Researcher: A phenylalanine in a loop, followed by two glycines, marks this site on a Rib/alpha-like domain-containing protein from Bacilli.

The target is: TPNVEDETVDFGGKVDLTDNVTNLGDLPSGTTVTDVTKTPIDTTQPGDYTGTIEVTYPDGSKETIDVPVHVVDNR

The starting nanobody, numbered sequentially rather than by an antibody scheme, is: QVQLVESGGGLVQAGGSLRLSCAASGFTIDYALVHWYRQAPGKEREWVAAINIIYGSTHYADSVKGRFTISRDNAKNTVYLQMNSLKPEDTAVYYCNVYDQRYGSPSADYWGQGTQVTVSA

Predicted complex (target, then binder):
């Protein structure tokens, strides 16, 4: 089971959700993580958002996980 | 490879106008998040304005709100800062700063060399 941490992003910063799986090393070898967020987060609008990642296992099975994203106003 | 070149600065009297350009080469601004910053001598760099090209949303520092307008021309790969009702306190070197927002793109931002704006009383 993937462990996913919240993402905190500076005002106007770039969002990278694929490095938020903290236990990737405990998952089956060959597991990959991709950002499948349908609506890109506008980091010029501070607030709380939801990104989405897709975890693909070596057997081809997939699951999607929502990632809370916090955009801070620290300009 | 990637270059941002600011232009359009100069000397103008208070109340006047200037239009700054930030021309990009080596990447497309179509997916960019673009900031303008300024720095006066002896002061810290100050955020001025931003445009999220994907959404067209614009944001301004309180000190310039209502006087400055950020815009883009994607066909020319260029972002603009229209500066109206200029004041002596707007005197600074103006810089553009760019991130490519696409998944998998480099995480580093890019800066131009700056363009000097001087507003005389």
């Amino acid at each position: 089971t993937p462990n996913v941490e919240d993402e905190t992003v500076d005002f106007g910063g770039k969002v990278d959700l694929t490095d938020n799986v903290t236990n990737l090393g405990d998952l089956p070898s060959g597991t990959t993580v991709t950002d499948v967020t349908k609506t890109p987060i506008d980091t010029t609008q501070p607030g709380d958002y939801t990104g989405t990642i897709e975890v693909t296992y070596p057997d081809g099975s997939k699951e999607t996980i929502d990632v809370p994203v916090h955009v801070v106003d620290n300009r | 490879q990637v270059q941002l070149v600011e232009s359009g600065g100069g000397l103008v009297q208070a109340g006047g106008s200037l239009r700054l350009s930030c021309a990009a080469s080596g990447f497309t601004i179509d997916y960019a998040l673009v900031h303008w910053y300024r720095q006066a001598p002896g002061k810290e760099r100050e955020w001025v304005a931003a445009i999220n090209i994907i959404y067209g949303s614009t944001h301004y520092a309180d000190s310039v709100k209502g006087r400055f307008t950020i815009s883009r021309d994607n066909a020319k790969n260029t972002v603009y800062l229209q500066m109206n009702s200029l004041k002596p306190e707007d005197t600074a070197v103006y810089y553009c700063n760019v991130y490519d927002q696409r998944y998998g793109s480099p995480s580093a931002d890019y800066w131009g060399q700056g363009t000097q704006v001087t507003v005389s009383a």

Modeller: Every structure and effect on binding here comes from computation, not experiment. Each variant is compared with the template, the best design so far. Swaps are in the binder; the residues they contact are the target's.

Researcher: Ser57 in CDR2 hydrogen-bonds to Asp42. Does arginine in its place make a stronger or weaker binder?

Modeller: Neither; predicted binding is equivalent, so the template stays. Arginine forms a salt bridge with Asp42 and lies against Gln45, while binder Ile54 reaches Pro40. The cost of ordering a long side chain may offset these contacts.

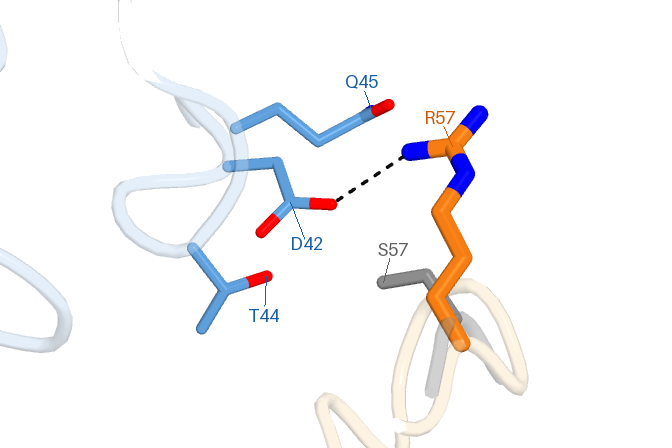
Arginine in place of Ser57 near Asp42, Thr44 and Gln45, with the old side chain gray, the new orange and the target blue. These views use one predicted model apiece and draw its polar contacts as dashes; a bond that most other predictions lack is treated as absent in the text.

Researcher: CDR2's Tyr55 rests on Pro40 and Asp42 and hydrogen-bonds to Pro40's backbone; CDR3's Pro106 bonds through its backbone to Lys14. How do leucine in place of Tyr55 and tryptophan in place of Pro106 alter recognition?

Modeller: Predicted recognition worsens, and no reliable pose emerges. Losing either the aromatic ring or proline's rigidity could be responsible.

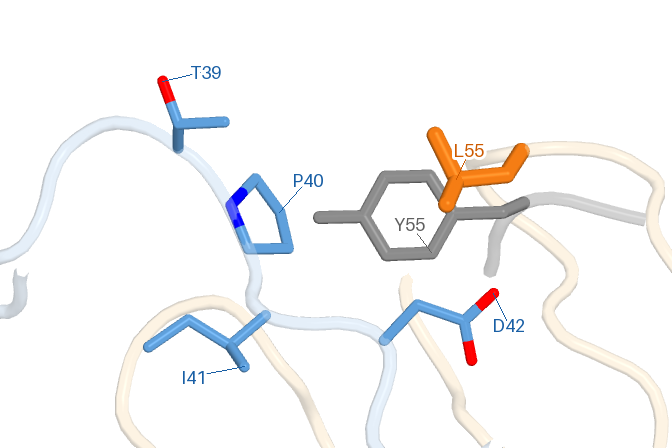
Leucine in place of Tyr55, near Pro40 and Asp42.

Researcher: Tyr99 in CDR3 covers Gly12 and Gly13. With glutamate in its place and leucine in place of Pro106, does the binder hold more firmly?

Modeller: No, less firmly in the prediction, with uncertain placement. Glycines expose flat backbone that probably suits a ring better than a charge, though the proline swap could also contribute.

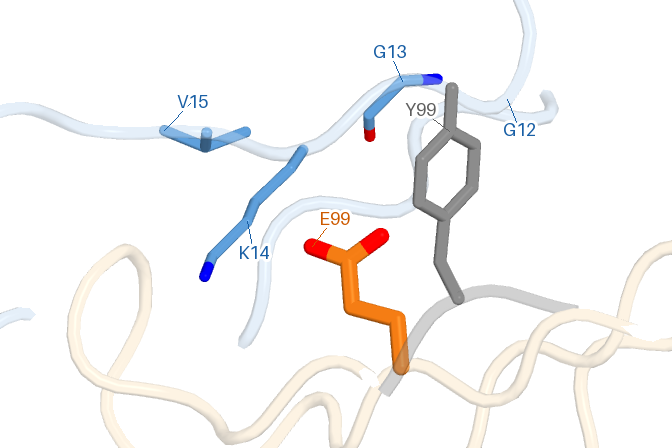
Glutamate in place of Tyr99, near Gly12, Gly13 and Lys14.

Researcher: CDR2's Asn52 hydrogen-bonds to Asp42, and CDR3's Gln101 grazes Lys14 and Ile41. Should tyrosine in place of each go into affinity maturation?

Modeller: No; the pair is predicted to undermine binding. The pose is unresolved, but a bulky ring at 52 may not fit where the small amide meets Asp42.

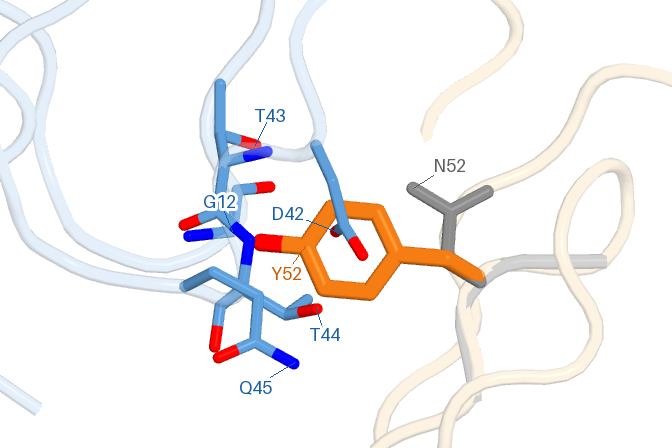
Tyrosine in place of Asn52, overlaid on the template's pose near Asp42 and Thr44.

Researcher: Asp100 in CDR3 bonds through its backbone to Lys14, and Ser57 bonds to Asp42. Gain, loss or no change from isoleucine in place of Ser57 and glutamate in place of Asp100?

Modeller: A predicted loss, without a dependable pose. Unlike serine or arginine, isoleucine offers Asp42 no polar partner, which may matter; glutamate's share is unknown.

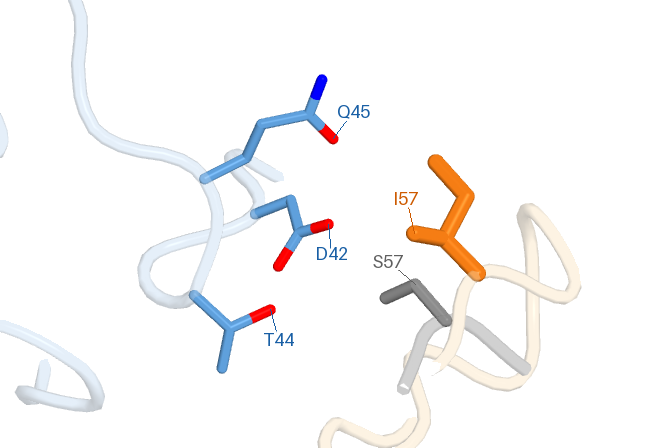
Isoleucine in place of Ser57, near Asp42, Thr44 and Gln45.

Researcher: Leu33 in CDR1 sits against Gly12 and Thr44. Stronger or weaker with arginine in its place?

Modeller: Weaker, by prediction, and the binder finds no settled position. A long, charged side chain probably fits poorly so close to the target's backbone.

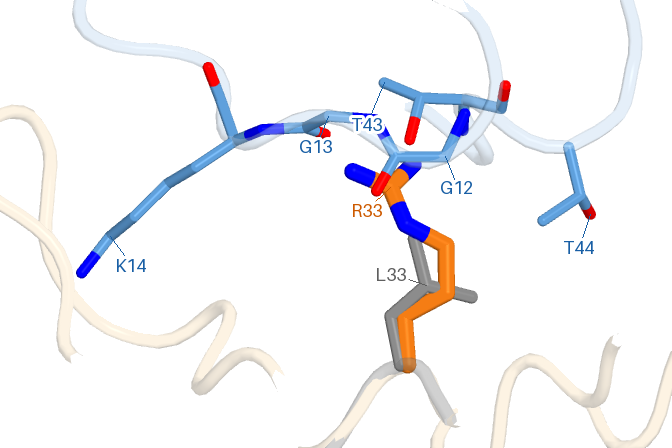
Arginine in place of Leu33, overlaid on the template's pose near Gly12 and Thr44.

Researcher: Ile53 and Ile54 in CDR2 make no consistent contact. What happens to recognition with valine in place of Ile53 and leucine in place of Ile54?

Modeller: Modelled recognition improves, and this becomes the template. Leu54 rests on Pro40, while Val53 stays clear. Binder Ser57 and Ser107 gain hydrogen bonds to Thr44 and Asp16 respectively, and Leu33 leaves Thr44. Leucine's shape may suit the proline ring, though neither swap is isolated.

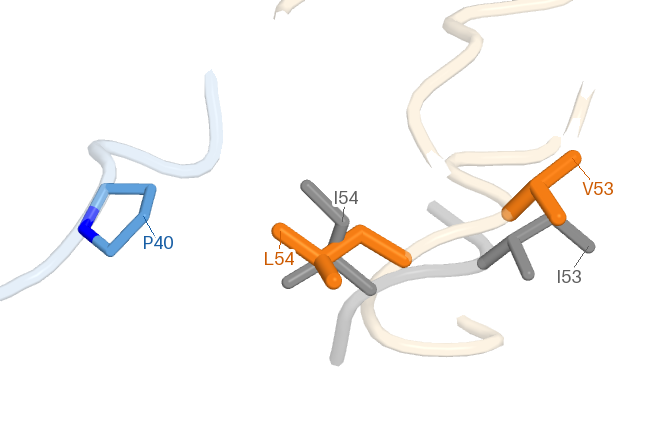
Valine and leucine in place of Ile53 and Ile54, with Pro40.

Researcher: Tyr99 now spans Gly12, Gly13 and Lys14. Is the grip firmer with threonine in its place?

Modeller: No, the computed grip is looser and the pose unclear. Threonine is presumably too short to cover that stretch as the ring does.

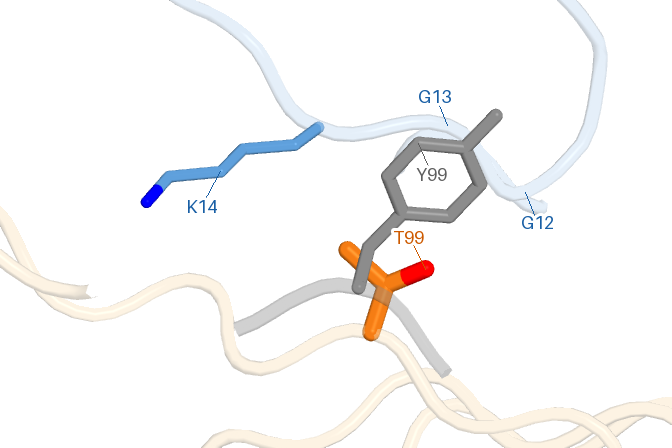
Threonine in place of Tyr99, near Gly12, Gly13 and Lys14.

Researcher: Tyr55 still meets Pro40 and Asp42, and CDR3's Tyr103 lies on Thr18, Thr34 and Asp35. Are asparagine in place of Tyr55 and phenylalanine in place of Tyr103 worth carrying forward?

Modeller: No; they are expected to weaken binding, and give no trustworthy pose. Losing the ring over Pro40 is a plausible cause, but the hydroxyl at 103 goes too.

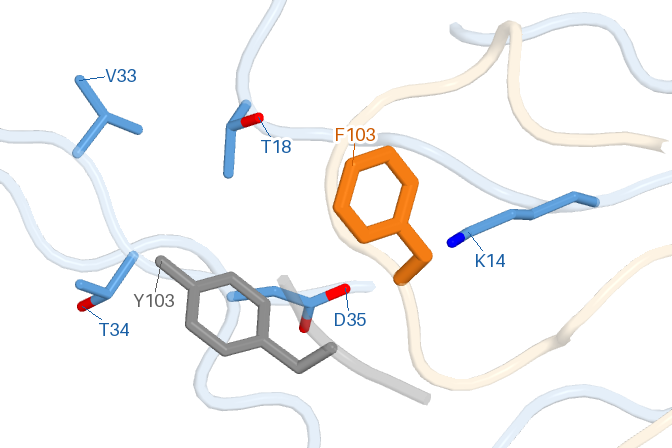
Phenylalanine in place of Tyr103, overlaid on the template's pose near Thr18, Thr34 and Asp35.

Researcher: In CDR3, Arg102 and Ser105 bond to Lys14 through their backbones, Ser105 also through its hydroxyl. Gain or loss from tyrosine in place of Arg102 and tryptophan in place of Ser105?

Modeller: A computed loss, with the docking in doubt. Two large rings may distort the loop that cradles Lys14.

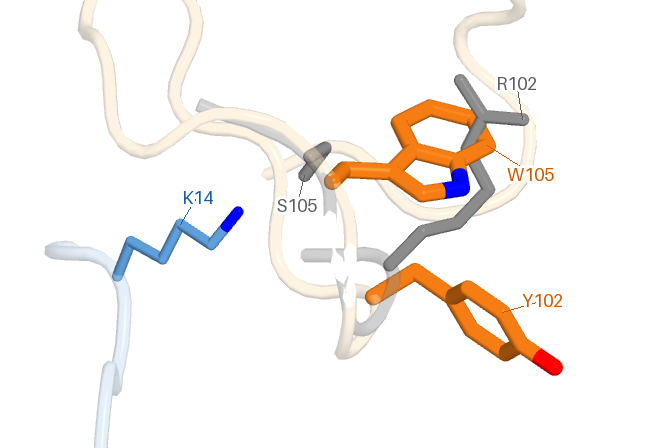
Tyrosine and tryptophan in place of Arg102 and Ser105, overlaid on the template's pose near Lys14.

Researcher: Leu33 currently touches Gly12 and Gly13. Does valine in its place give a stronger or weaker binder?

Modeller: A much stronger one in the prediction, and the new template. Val33 fits against Gly12 and Thr44, while binder Gln101 bonds to Gly13's backbone and leans on Lys14. The shorter side chain probably lets the surfaces seat better, consistent with arginine's poor showing.

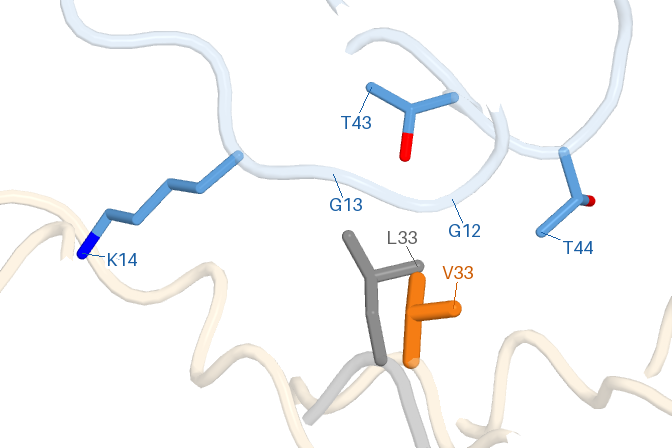
Valine in place of Leu33, near Gly12, Gly13 and Thr44.

Researcher: Tyr103 lies on Thr18, Thr34 and Asp35 and now bonds to Asp35's backbone; CDR3's Ser107 bonds to Asp16. How does recognition respond to valine in place of Tyr103 and isoleucine in place of Ser107?

Modeller: It is predicted to improve, so both join the template. Val103 touches only Asp35, and Ile107 just brushes Lys14. Binder Tyr99 leaves Gly12, Gln101 stops leaning on Lys14, and Ser105 loses its side-chain bond there. These thinner contacts do not explain the gain.

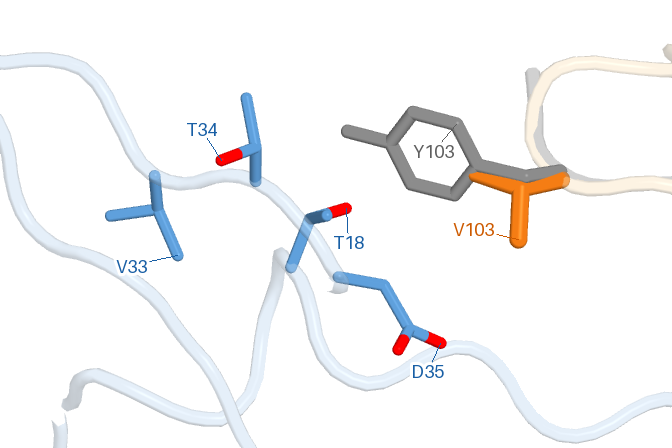
Valine in place of Tyr103, near Thr18, Thr34 and Asp35.

Researcher: CDR2's Ala50 skims Phe11, and Asp100 keeps its backbone bond to Lys14. Would valine in place of Ala50 and glutamine in place of Asp100 tighten the hold?

Modeller: No, the modelled hold is far weaker, with no credible pose. Valine may crowd Phe11, or glutamine may unsettle CDR3; both variants replacing Asp100 fare worse, but each carries another swap.

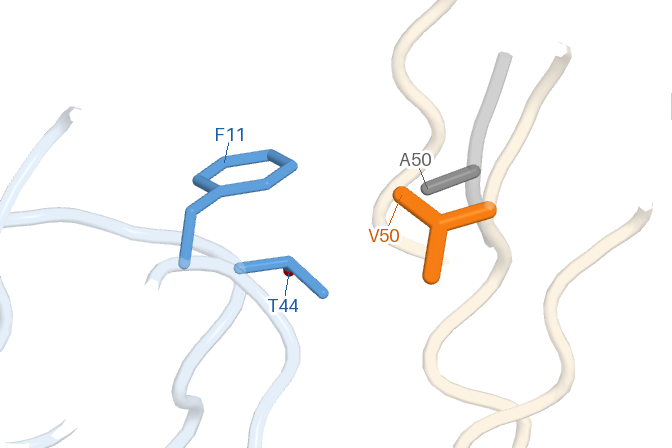
Valine in place of Ala50, near Phe11 and Thr44.

Researcher: Leu54 and Tyr55 both rest on Pro40, the tyrosine also bonding to its backbone and touching Asp42. Do tryptophan in place of Leu54 and phenylalanine in place of Tyr55 belong in affinity maturation?

Modeller: They are optional; predicted binding is about the same, and the template stands. Trp54 makes no lasting contact, while Phe55 still covers Pro40 and Asp42 without the hydrogen bond. Alongside the leucine and asparagine variants, this suggests the ring matters more than the hydroxyl.

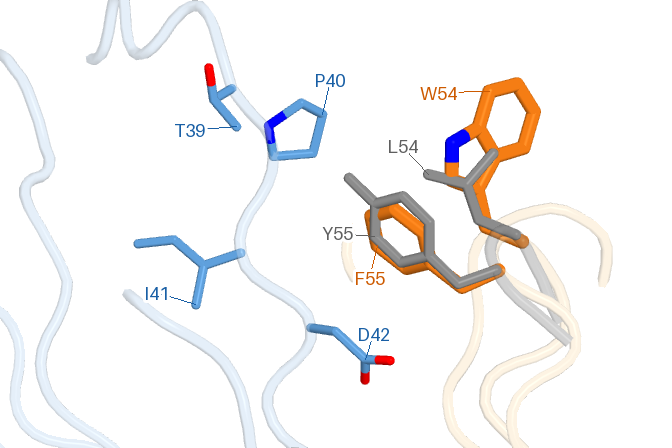
Tryptophan and phenylalanine in place of Leu54 and Tyr55, near Pro40 and Asp42.

Researcher: Ala32 in CDR1 has no regular contact. Gain, loss or no change with serine in its place?

Modeller: Essentially no predicted change, so alanine stays. Serine also stays off the target, which probably explains the indifference.

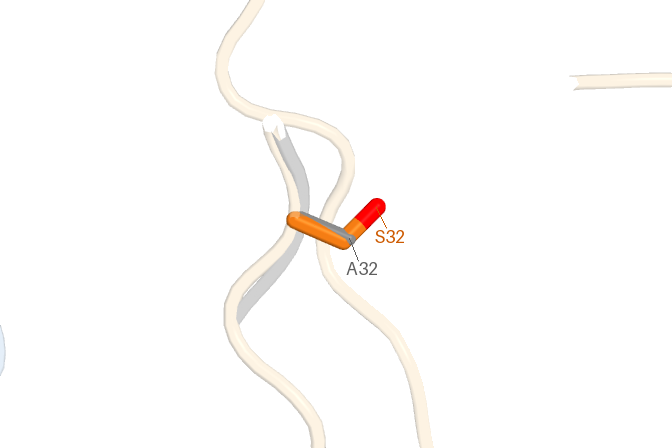
Serine in place of Ala32, with no target residue close enough to draw.

Researcher: Asn52 bonds to and nestles against Asp42, and Leu54 touches Pro40. Stronger or weaker with glycine in place of Asn52 and isoleucine in place of Leu54?

Modeller: Far weaker, as predicted, and without a convincing pose. Glycine removes a partner for Asp42 and may loosen CDR2, while isoleucine undoes part of an earlier favorable pair.

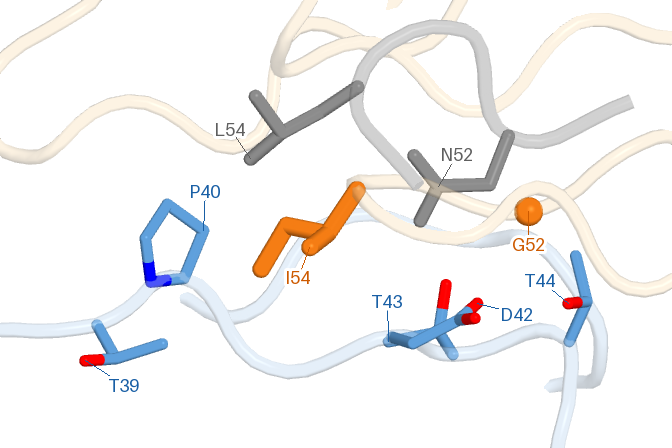
Glycine and isoleucine in place of Asn52 and Leu54, near Pro40 and Asp42.

Researcher: Which design is best overall?

Modeller: The one carrying Val33, Val53, Leu54, Val103 and Ile107, with a confidently modelled interface and far better predicted binding than the start.

Its sequence is: QVQLVESGGGLVQAGGSLRLSCAASGFTIDYAVVHWYRQAPGKEREWVAAINVLYGSTHYADSVKGRFTISRDNAKNTVYLQMNSLKPEDTAVYYCNVYDQRVGSPIADYWGQGTQVTVSA

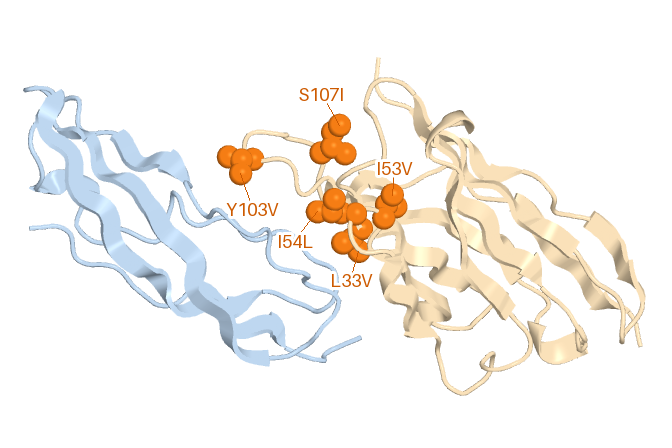
The final complex, target pale blue and binder pale orange, with changed side chains as orange spheres.

Researcher: What does this target want from a binder?

Modeller: The predictions favor close coverage of its loops. Binder His35, His59 and framework Trp47 surround Phe11, with His35 also bonding to Gly12's backbone and His59 to Thr44. Position 33 wants a compact hydrophobic side chain, the clearest single gain. Tyr99 supplies a ring over Gly13 and Lys14, while the backbones at 100 and 102 hold Lys14. Asp42 appears to want hydrogen-bond donors at 52 and 57, and Pro40 suits an aromatic at 55, with leucine alongside. Valine suffices at 103.

The predictions argue against arginine at 33 and threonine at 99. Less certainly, because the swaps come in pairs, they discourage replacing Asn52, Asp100 or Pro106, losing the ring at 55, or adding bulk at 50 and around Lys14.